Student: The target is dUTPase from Listeria booriae: MNIIKMLEMQNTVDTKILEKCKLSDDELFINLSIALVVEVAELANELQDFKHWKHSKKIDLIKTKEELADCIAFALALVNLDKEVVTENDIQRNFKMIDQIAADPSGTDFNDRLSTTSYLLRGASQIEEYKRSSMLFSLITFGVVNLGMSLNEIEDEYMKKSQINIQRQENNY

The starting minibinder is: SDADEFFRRFLQSAIELFAEEHGVEPEDVRNGDLSDEQKREAAEFFIDVLDFNPYYLFFMTPEQIRELIEFLNSNF

This is the structural model for those sequences.
Amino acid sequence: MNIIKMLEMQNTVDTKILEKCKLSDDELFINLSIALVVEVAELANELQDFKHWKHSKKIDLIKTKEELADCIAFALALVNLDKEVVTENDIQRNFKMIDQIAADPSGTDFNDRLSTTSYLLRGASQIEEYKRSSMLFSLITFGVVNLGMSLNEIEDEYMKKSQINIQRQENNY
Amino acid sequence: SDADEFFRRFLQSAIELFAEEHGVEPEDVRNGDLSDEQKREAAEFFIDVLDFNPYYLFFMTPEQIRELIEFLNSNF
Repeated sequence: MNIIKMLEMQNTVDTKILEKCKLSDDELFINLSIALVVEVAELANELQDFKHWKHSKKIDLIKTKEELADCIAFALALVNLDKEVVTENDIQRNFKMIDQIAADPSGTDFNDRLSTTSYLLRGASQIEEYKRSSMLFSLITFGVVNLGMSLNEIEDEYMKKSQINIQRQENNY
Repeated sequence: SDADEFFRRFLQSAIELFAEEHGVEPEDVRNGDLSDEQKREAAEFFIDVLDFNPYYLFFMTPEQIRELIEFLNSNF
């Protein structure tokens, strides 16, 4: 996984969107913060863990992974907007630790997916400068631990979604 | 058990990363067989890892958090 390339890709997407509308940084932060909360809620909605009233909870894993990619996109946009923060050393350090978990997922299935989803939703609703990068890496870790994704699979889902979004902007969407 | 397994892997991974970055042996980190400056750097490293990705704390029981604090205080 190359976080720097994902940040660059997201900046490309956002630059194309902003060519068509002018927003101050404060307006953009509010919009992206709301969008992140909505996408984490949509991820929770696809997982269905909170829906105690449903008899059958069949998960569409393809759509669930797409919702995770949308969450990651808005988290990347928030990191790009803050510009202050994520050193190469911090990225490399955390990437190595997440990569070790991805390479050997044994013992990672104890995590209560409902409680973790609740944590992500609370984190998104309280997004601050410090929590932007933490939220990004928490979402990546969720993909690895709770969805059984490799880091390459998470990156591929993000890049696929981002390319679709660029094409939609170029086609006057 | 699963929480215990994740905690041990987190601790091992963080120890190995610090050892690699600072040119020391993982066993010396685990035992606190470090200079005073290296001990300060190790304590800061563990705090920075948790501060950057608090998802790791969600996998820890209160007993494991106390064990982590005791490890940091005893060794660093």

Tutor: All structures and binding outcomes here are predicted, not measured.

Student: Is Glu16 to Arg, in the binder's first helix, a predicted upgrade or downgrade?

Tutor: Neither; a sideways move. The starting design has no reliable pose, and Arg16 only grazes the target's Gln100, perhaps too lightly for its charge to matter. The start remains the parent, the design we build on.

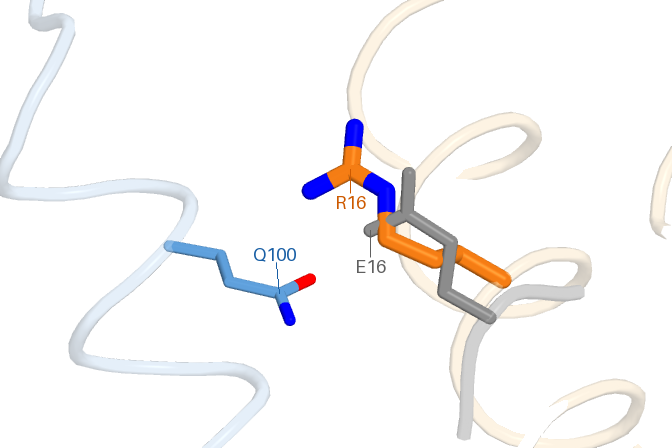
Glu16 to Arg near Gln100, with the old side chain gray, the new one orange and target residues blue. These views use one predicted model apiece and draw its polar contacts as dashes; a bond that most other predictions lack is treated as absent in the text.

Student: Would Asn53 to Leu, in a loop, with Phe58 to His, in helix 4, change predicted binding?

Tutor: Yes, it weakens. Neither candidate nor parent docks convincingly, so contacts cannot tell us which replacement is responsible.

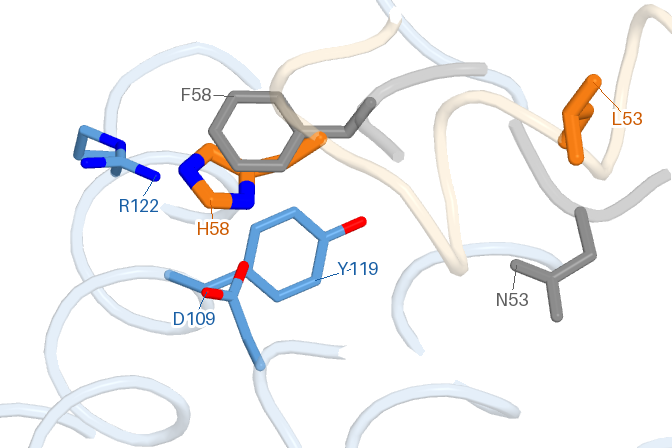
Asn53 to Leu and Phe58 to His, overlaid, with target Asp109, Tyr119 and Arg122.

Student: Would Phe6 to Tyr, in helix 1, make the binder worse or better?

Tutor: Worse, by prediction. The ring gains a hydroxyl, but the pose stays uncertain, leaving the cause unclear.

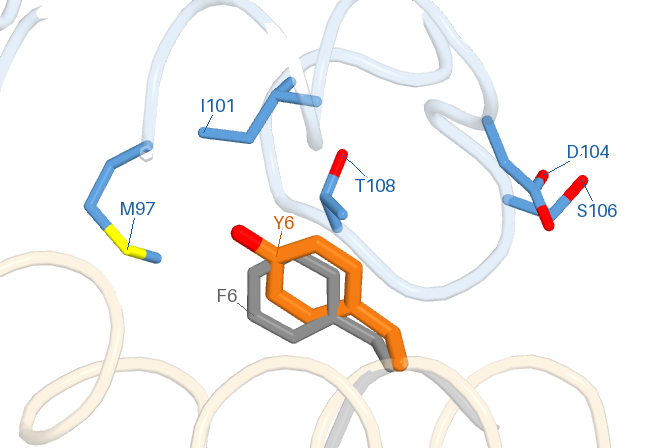
Phe6 to Tyr, overlaid, with target Met97, Ile101 and Asp104.

Student: What happens with Phe6 to Leu plus Arg9 to Ala?

Tutor: Predicted binding deteriorates. Helix 1 gives up an aromatic ring and a positive charge, with no trustworthy pose to explain the decline.

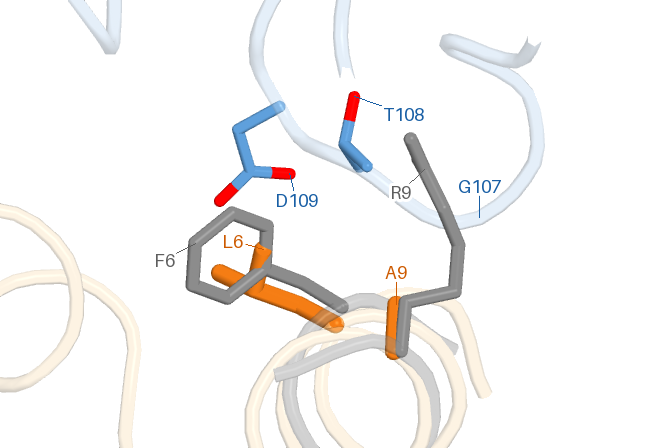
Phe6 to Leu and Arg9 to Ala, overlaid, with target Gly107, Thr108 and Asp109.

Student: Is Ala3 to Asp with Arg9 to Tyr an upgrade or a downgrade?

Tutor: A predicted downgrade, again without a settled pose. Both candidates lacking Arg9 fare worse, but neither isolates it.

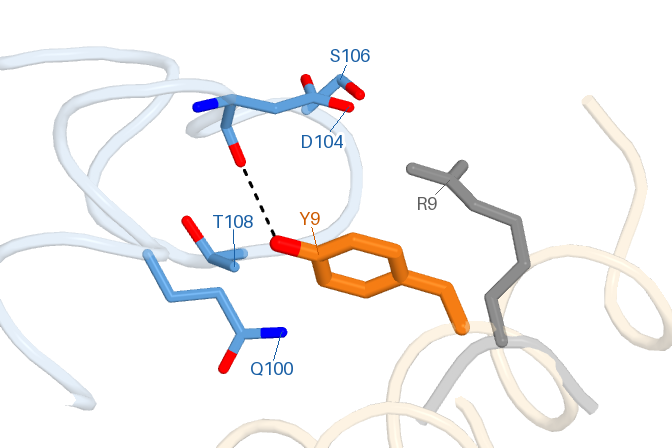
Arg9 to Tyr, overlaid, with target Gln100, Asp104 and Ser106.

Student: Would Leu17 to Val, also in helix 1, change binding?

Tutor: Yes, it is predicted to strengthen. A defined pose emerges, with Val17 against the target's Lys96 and Met97. The shorter hydrophobic side chain may let the helix sit closer. This becomes the parent.

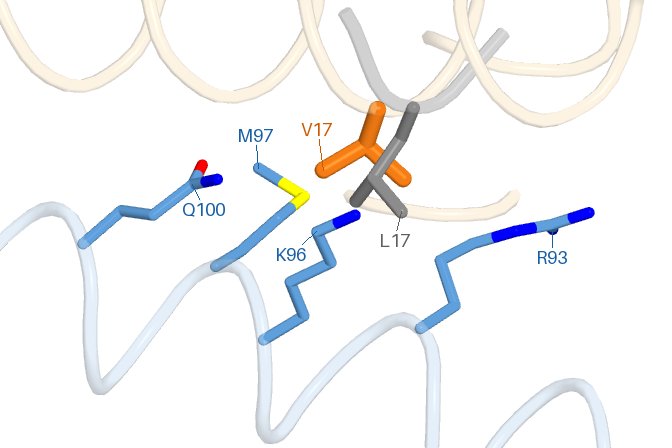
Leu17 to Val, with target Arg93, Lys96, Met97 and Gln100.

Student: Would Ser13 to Asp with Glu20 to Arg make it worse or better?

Tutor: Far worse, in the prediction. In the parent, Ser13 hydrogen-bonds to the target's Gln100 and Glu20 forms a salt bridge with its Lys96. The candidate has no dependable pose. Arginine could repel that lysine, though Asp13 may also contribute.

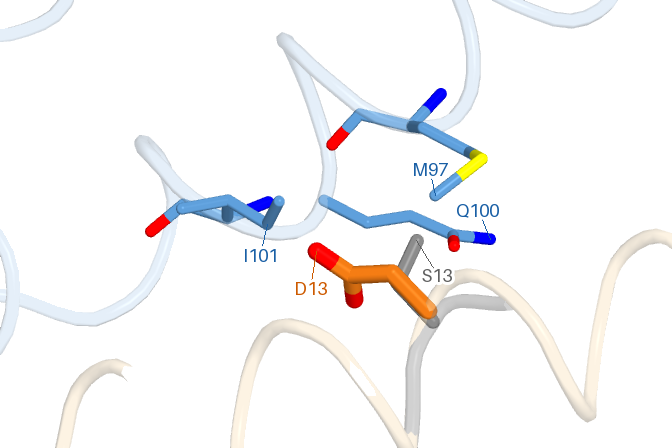
Ser13 to Asp, overlaid on the parent's pose, with target Met97, Gln100 and Ile101.

Student: What happens with Asp2 to Val and Glu21 to Gln?

Tutor: Predicted binding deteriorates, and the pose becomes uncertain. Asp2 only brushes the target's Asp109, whereas Glu21 forms a salt bridge with its Arg93. Neutralizing that glutamate is the likelier cause, though unproven. We keep the parent.

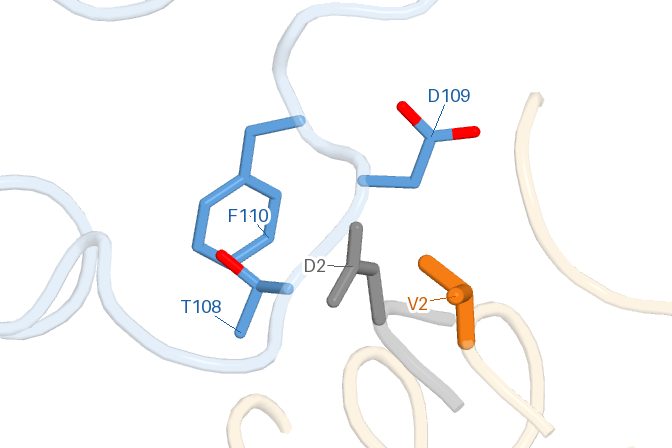
Asp2 to Val, with target Thr108, Asp109 and Phe110.

Student: Is Tyr56 to Phe, in helix 4, an upgrade or a downgrade?

Tutor: A predicted upgrade. Both rings rest on the target's Met97 and Ile101, a greasy patch that plausibly prefers no hydroxyl. The binder's Glu5, Phe6 and Arg9 also gain contacts with target Phe110, Asn111 and Ile101, respectively. Phe56 joins Val17 in the parent.

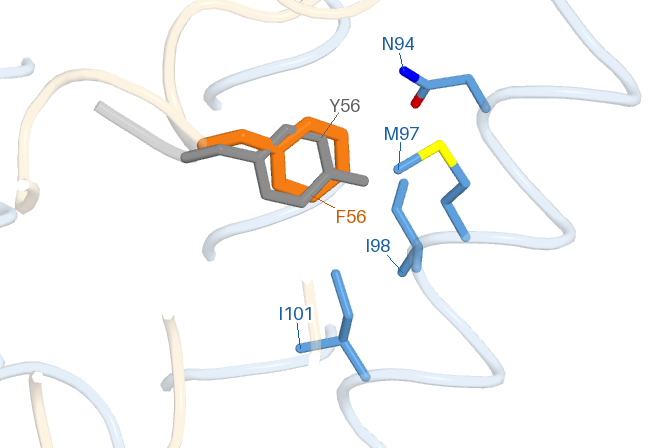
Tyr56 to Phe, with target Asn94, Met97, Ile98 and Ile101.

Student: Would Phe45 to Tyr, in helix 3, change binding?

Tutor: Yes, it is predicted to be much weaker. Either ring lies against the target's Arg93, while the binder's Glu5 loses contact with target Phe110. The hydroxyl may be awkward to accommodate, but the contacts hardly explain so large a drop.

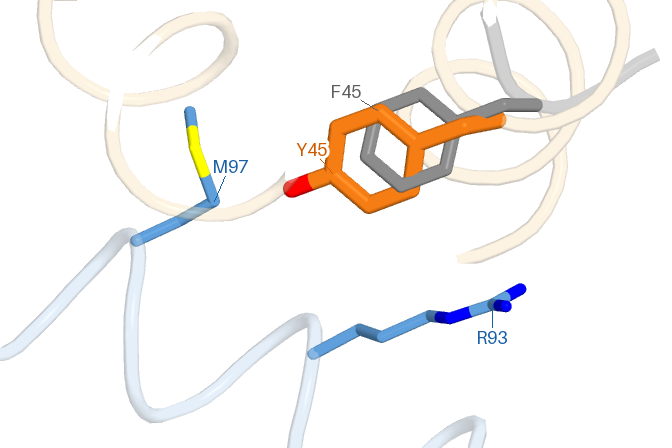
Phe45 to Tyr, with target Arg93 and Met97.

Student: Would Glu5 to Leu together with Phe45 to Tyr be worse or better than the parent?

Tutor: Worse, as modelled. Tyr45 still meets the target's Arg93. Glu5 sits by the target's Phe110 and like-charged Asp104, whereas Leu5 touches its Ser106 and Gly107. The decline is milder than with Tyr45 alone, perhaps because leucine avoids charge repulsion, but the parent stands.

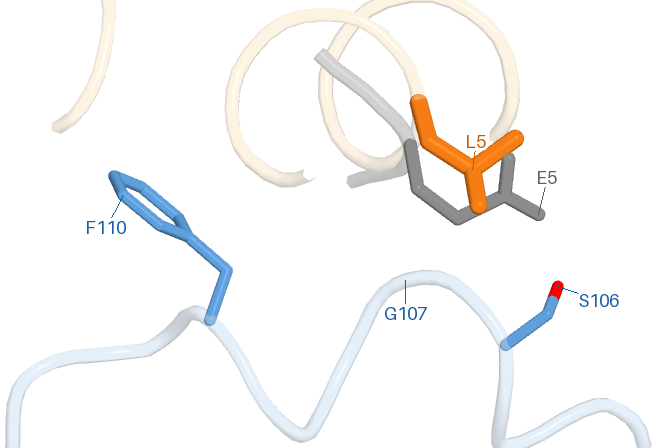
Glu5 to Leu, with target Ser106, Gly107 and Phe110.

Student: What happens with Phe6 to Gln?

Tutor: Predicted binding deteriorates sharply. The parent's Phe6 nestles against the target's Ile101, Phe110 and Asn111; with glutamine, no reliable pose remains. Given the earlier tyrosine and leucine candidates, this site seems to want a large, wholly nonpolar ring.

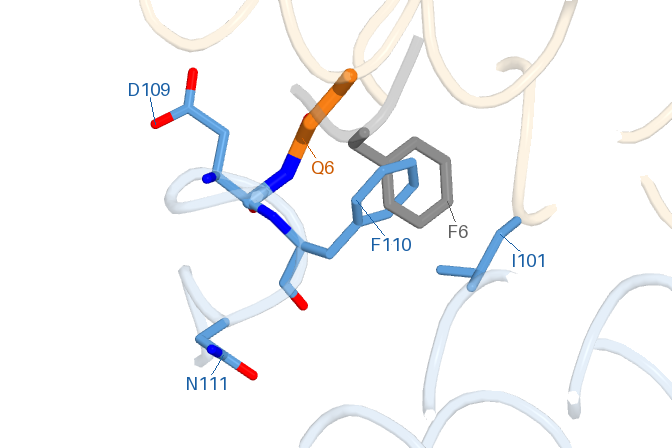
Phe6 to Gln, with target Ile101, Phe110 and Asn111.

Student: Is Ala14 to Gly, in helix 1, with Phe58 to His an upgrade or a downgrade?

Tutor: A predicted upgrade. Position 14 still skims the target's Met97, and His58 keeps a ring against its Tyr119. The binder's Phe45, Phe52 and Phe56 gain contacts with target Met97, Ile91 and Ile98, respectively, suggesting a snugger fit. Neither replacement earns sole credit, and His58 also appears in the weaker Leu53 candidate. Both enter the parent.

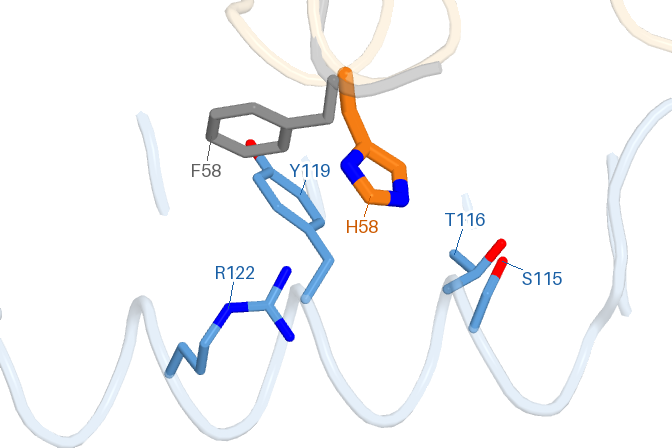
Phe58 to His, with target Thr116, Tyr119 and Arg122.

Student: Would Tyr55 to Arg, in helix 4, change binding?

Tutor: Yes, it becomes far weaker in the prediction. Tyr55 contacts the target's Thr116, Ser138, Thr141, Phe142 and Val145, and hydrogen-bonds to its Asn111 and Asn146. Arginine keeps Thr141 and Asn146 and reaches Tyr119, but loses the rest. A flexible, charged chain probably cannot fill this site as the ring does.

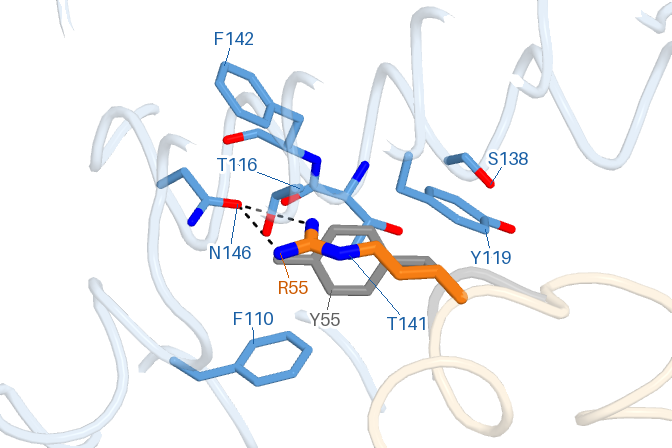
Tyr55 to Arg, with target Tyr119, Thr141, Phe142 and Asn146.

Student: Would Glu16 to Lys with Phe52 to Tyr, in helix 3, be worse or better?

Tutor: Far worse, by prediction. Position 16 still just grazes the target's Gln100. Phe52 lies among target Val86, Asp90, Ile91, Asn94 and Phe137; of these, tyrosine retains only Asp90 and Phe137, adding a backbone hydrogen bond to Ser134. Since Arg16 makes little difference earlier, I suspect the hydroxyl fits poorly in this largely hydrophobic pocket. Neither replacement is kept.

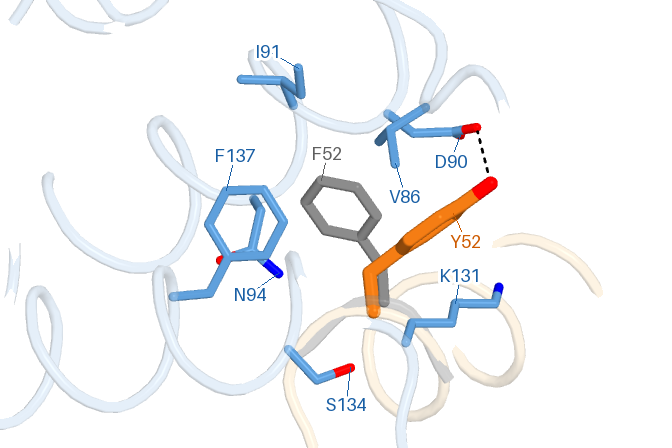
Phe52 to Tyr, with target Val86, Asp90, Ile91, Asn94 and Phe137.

Student: What happens with Asp2 to Ser plus Phe59 to Ser, in helix 4?

Tutor: Predicted binding improves. Ser2 stays against the target's Asp109 but leaves its Phe110. Phe59 touches the target's Asn111 and Thr116, whereas Ser59 makes no lasting contact. Removing a negative charge beside Asp109 may help, though the two effects cannot be separated. Both are kept.

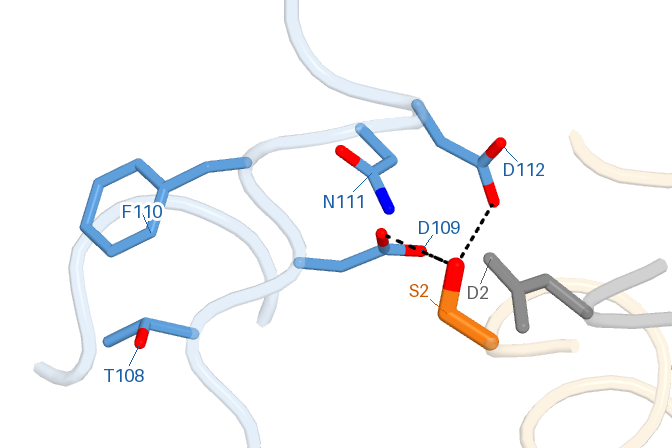
Asp2 to Ser, with target Asp109, Phe110 and Asn111.

Student: Which design is best overall?

Tutor: That one, carrying Ser2, Gly14, Val17, Phe56, His58 and Ser59. It has a confident interface and is predicted to bind far better than the start: SSADEFFRRFLQSGIEVFAEEHGVEPEDVRNGDLSDEQKREAAEFFIDVLDFNPYFLHSMTPEQIRELIEFLNSNF

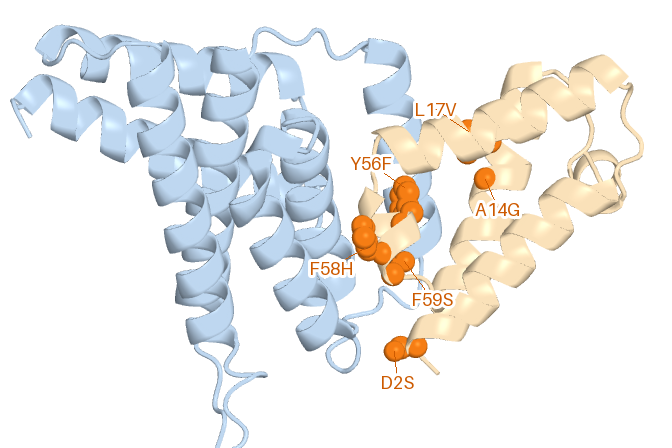
The final complex, with the target pale blue, the binder pale orange and changed side chains as orange spheres.

Student: What does this target want from a binder?

Tutor: The predictions favor an aromatic core: binder Phe6, Phe10 and Phe56 around target Ile101, Phe52 in the pocket by Ile91 and Phe137, Phe45 against Arg93, and Tyr55 packing by Phe142 while hydrogen-bonding to Asn146.

Beside that core, they favor a compact Val17 and complementary polar residues: binder Glu20 and Glu21 opposite target Lys96 and Arg93, Ser13 bonding to Gln100, and Asn53 to Asn94 and Thr141. That polar evidence is less direct, since those replacements come in pairs.

They argue against tyrosine at binder positions 6, 45, 56 and probably 52, against glutamine at 6 or arginine at 55, and against giving up the two salt bridges.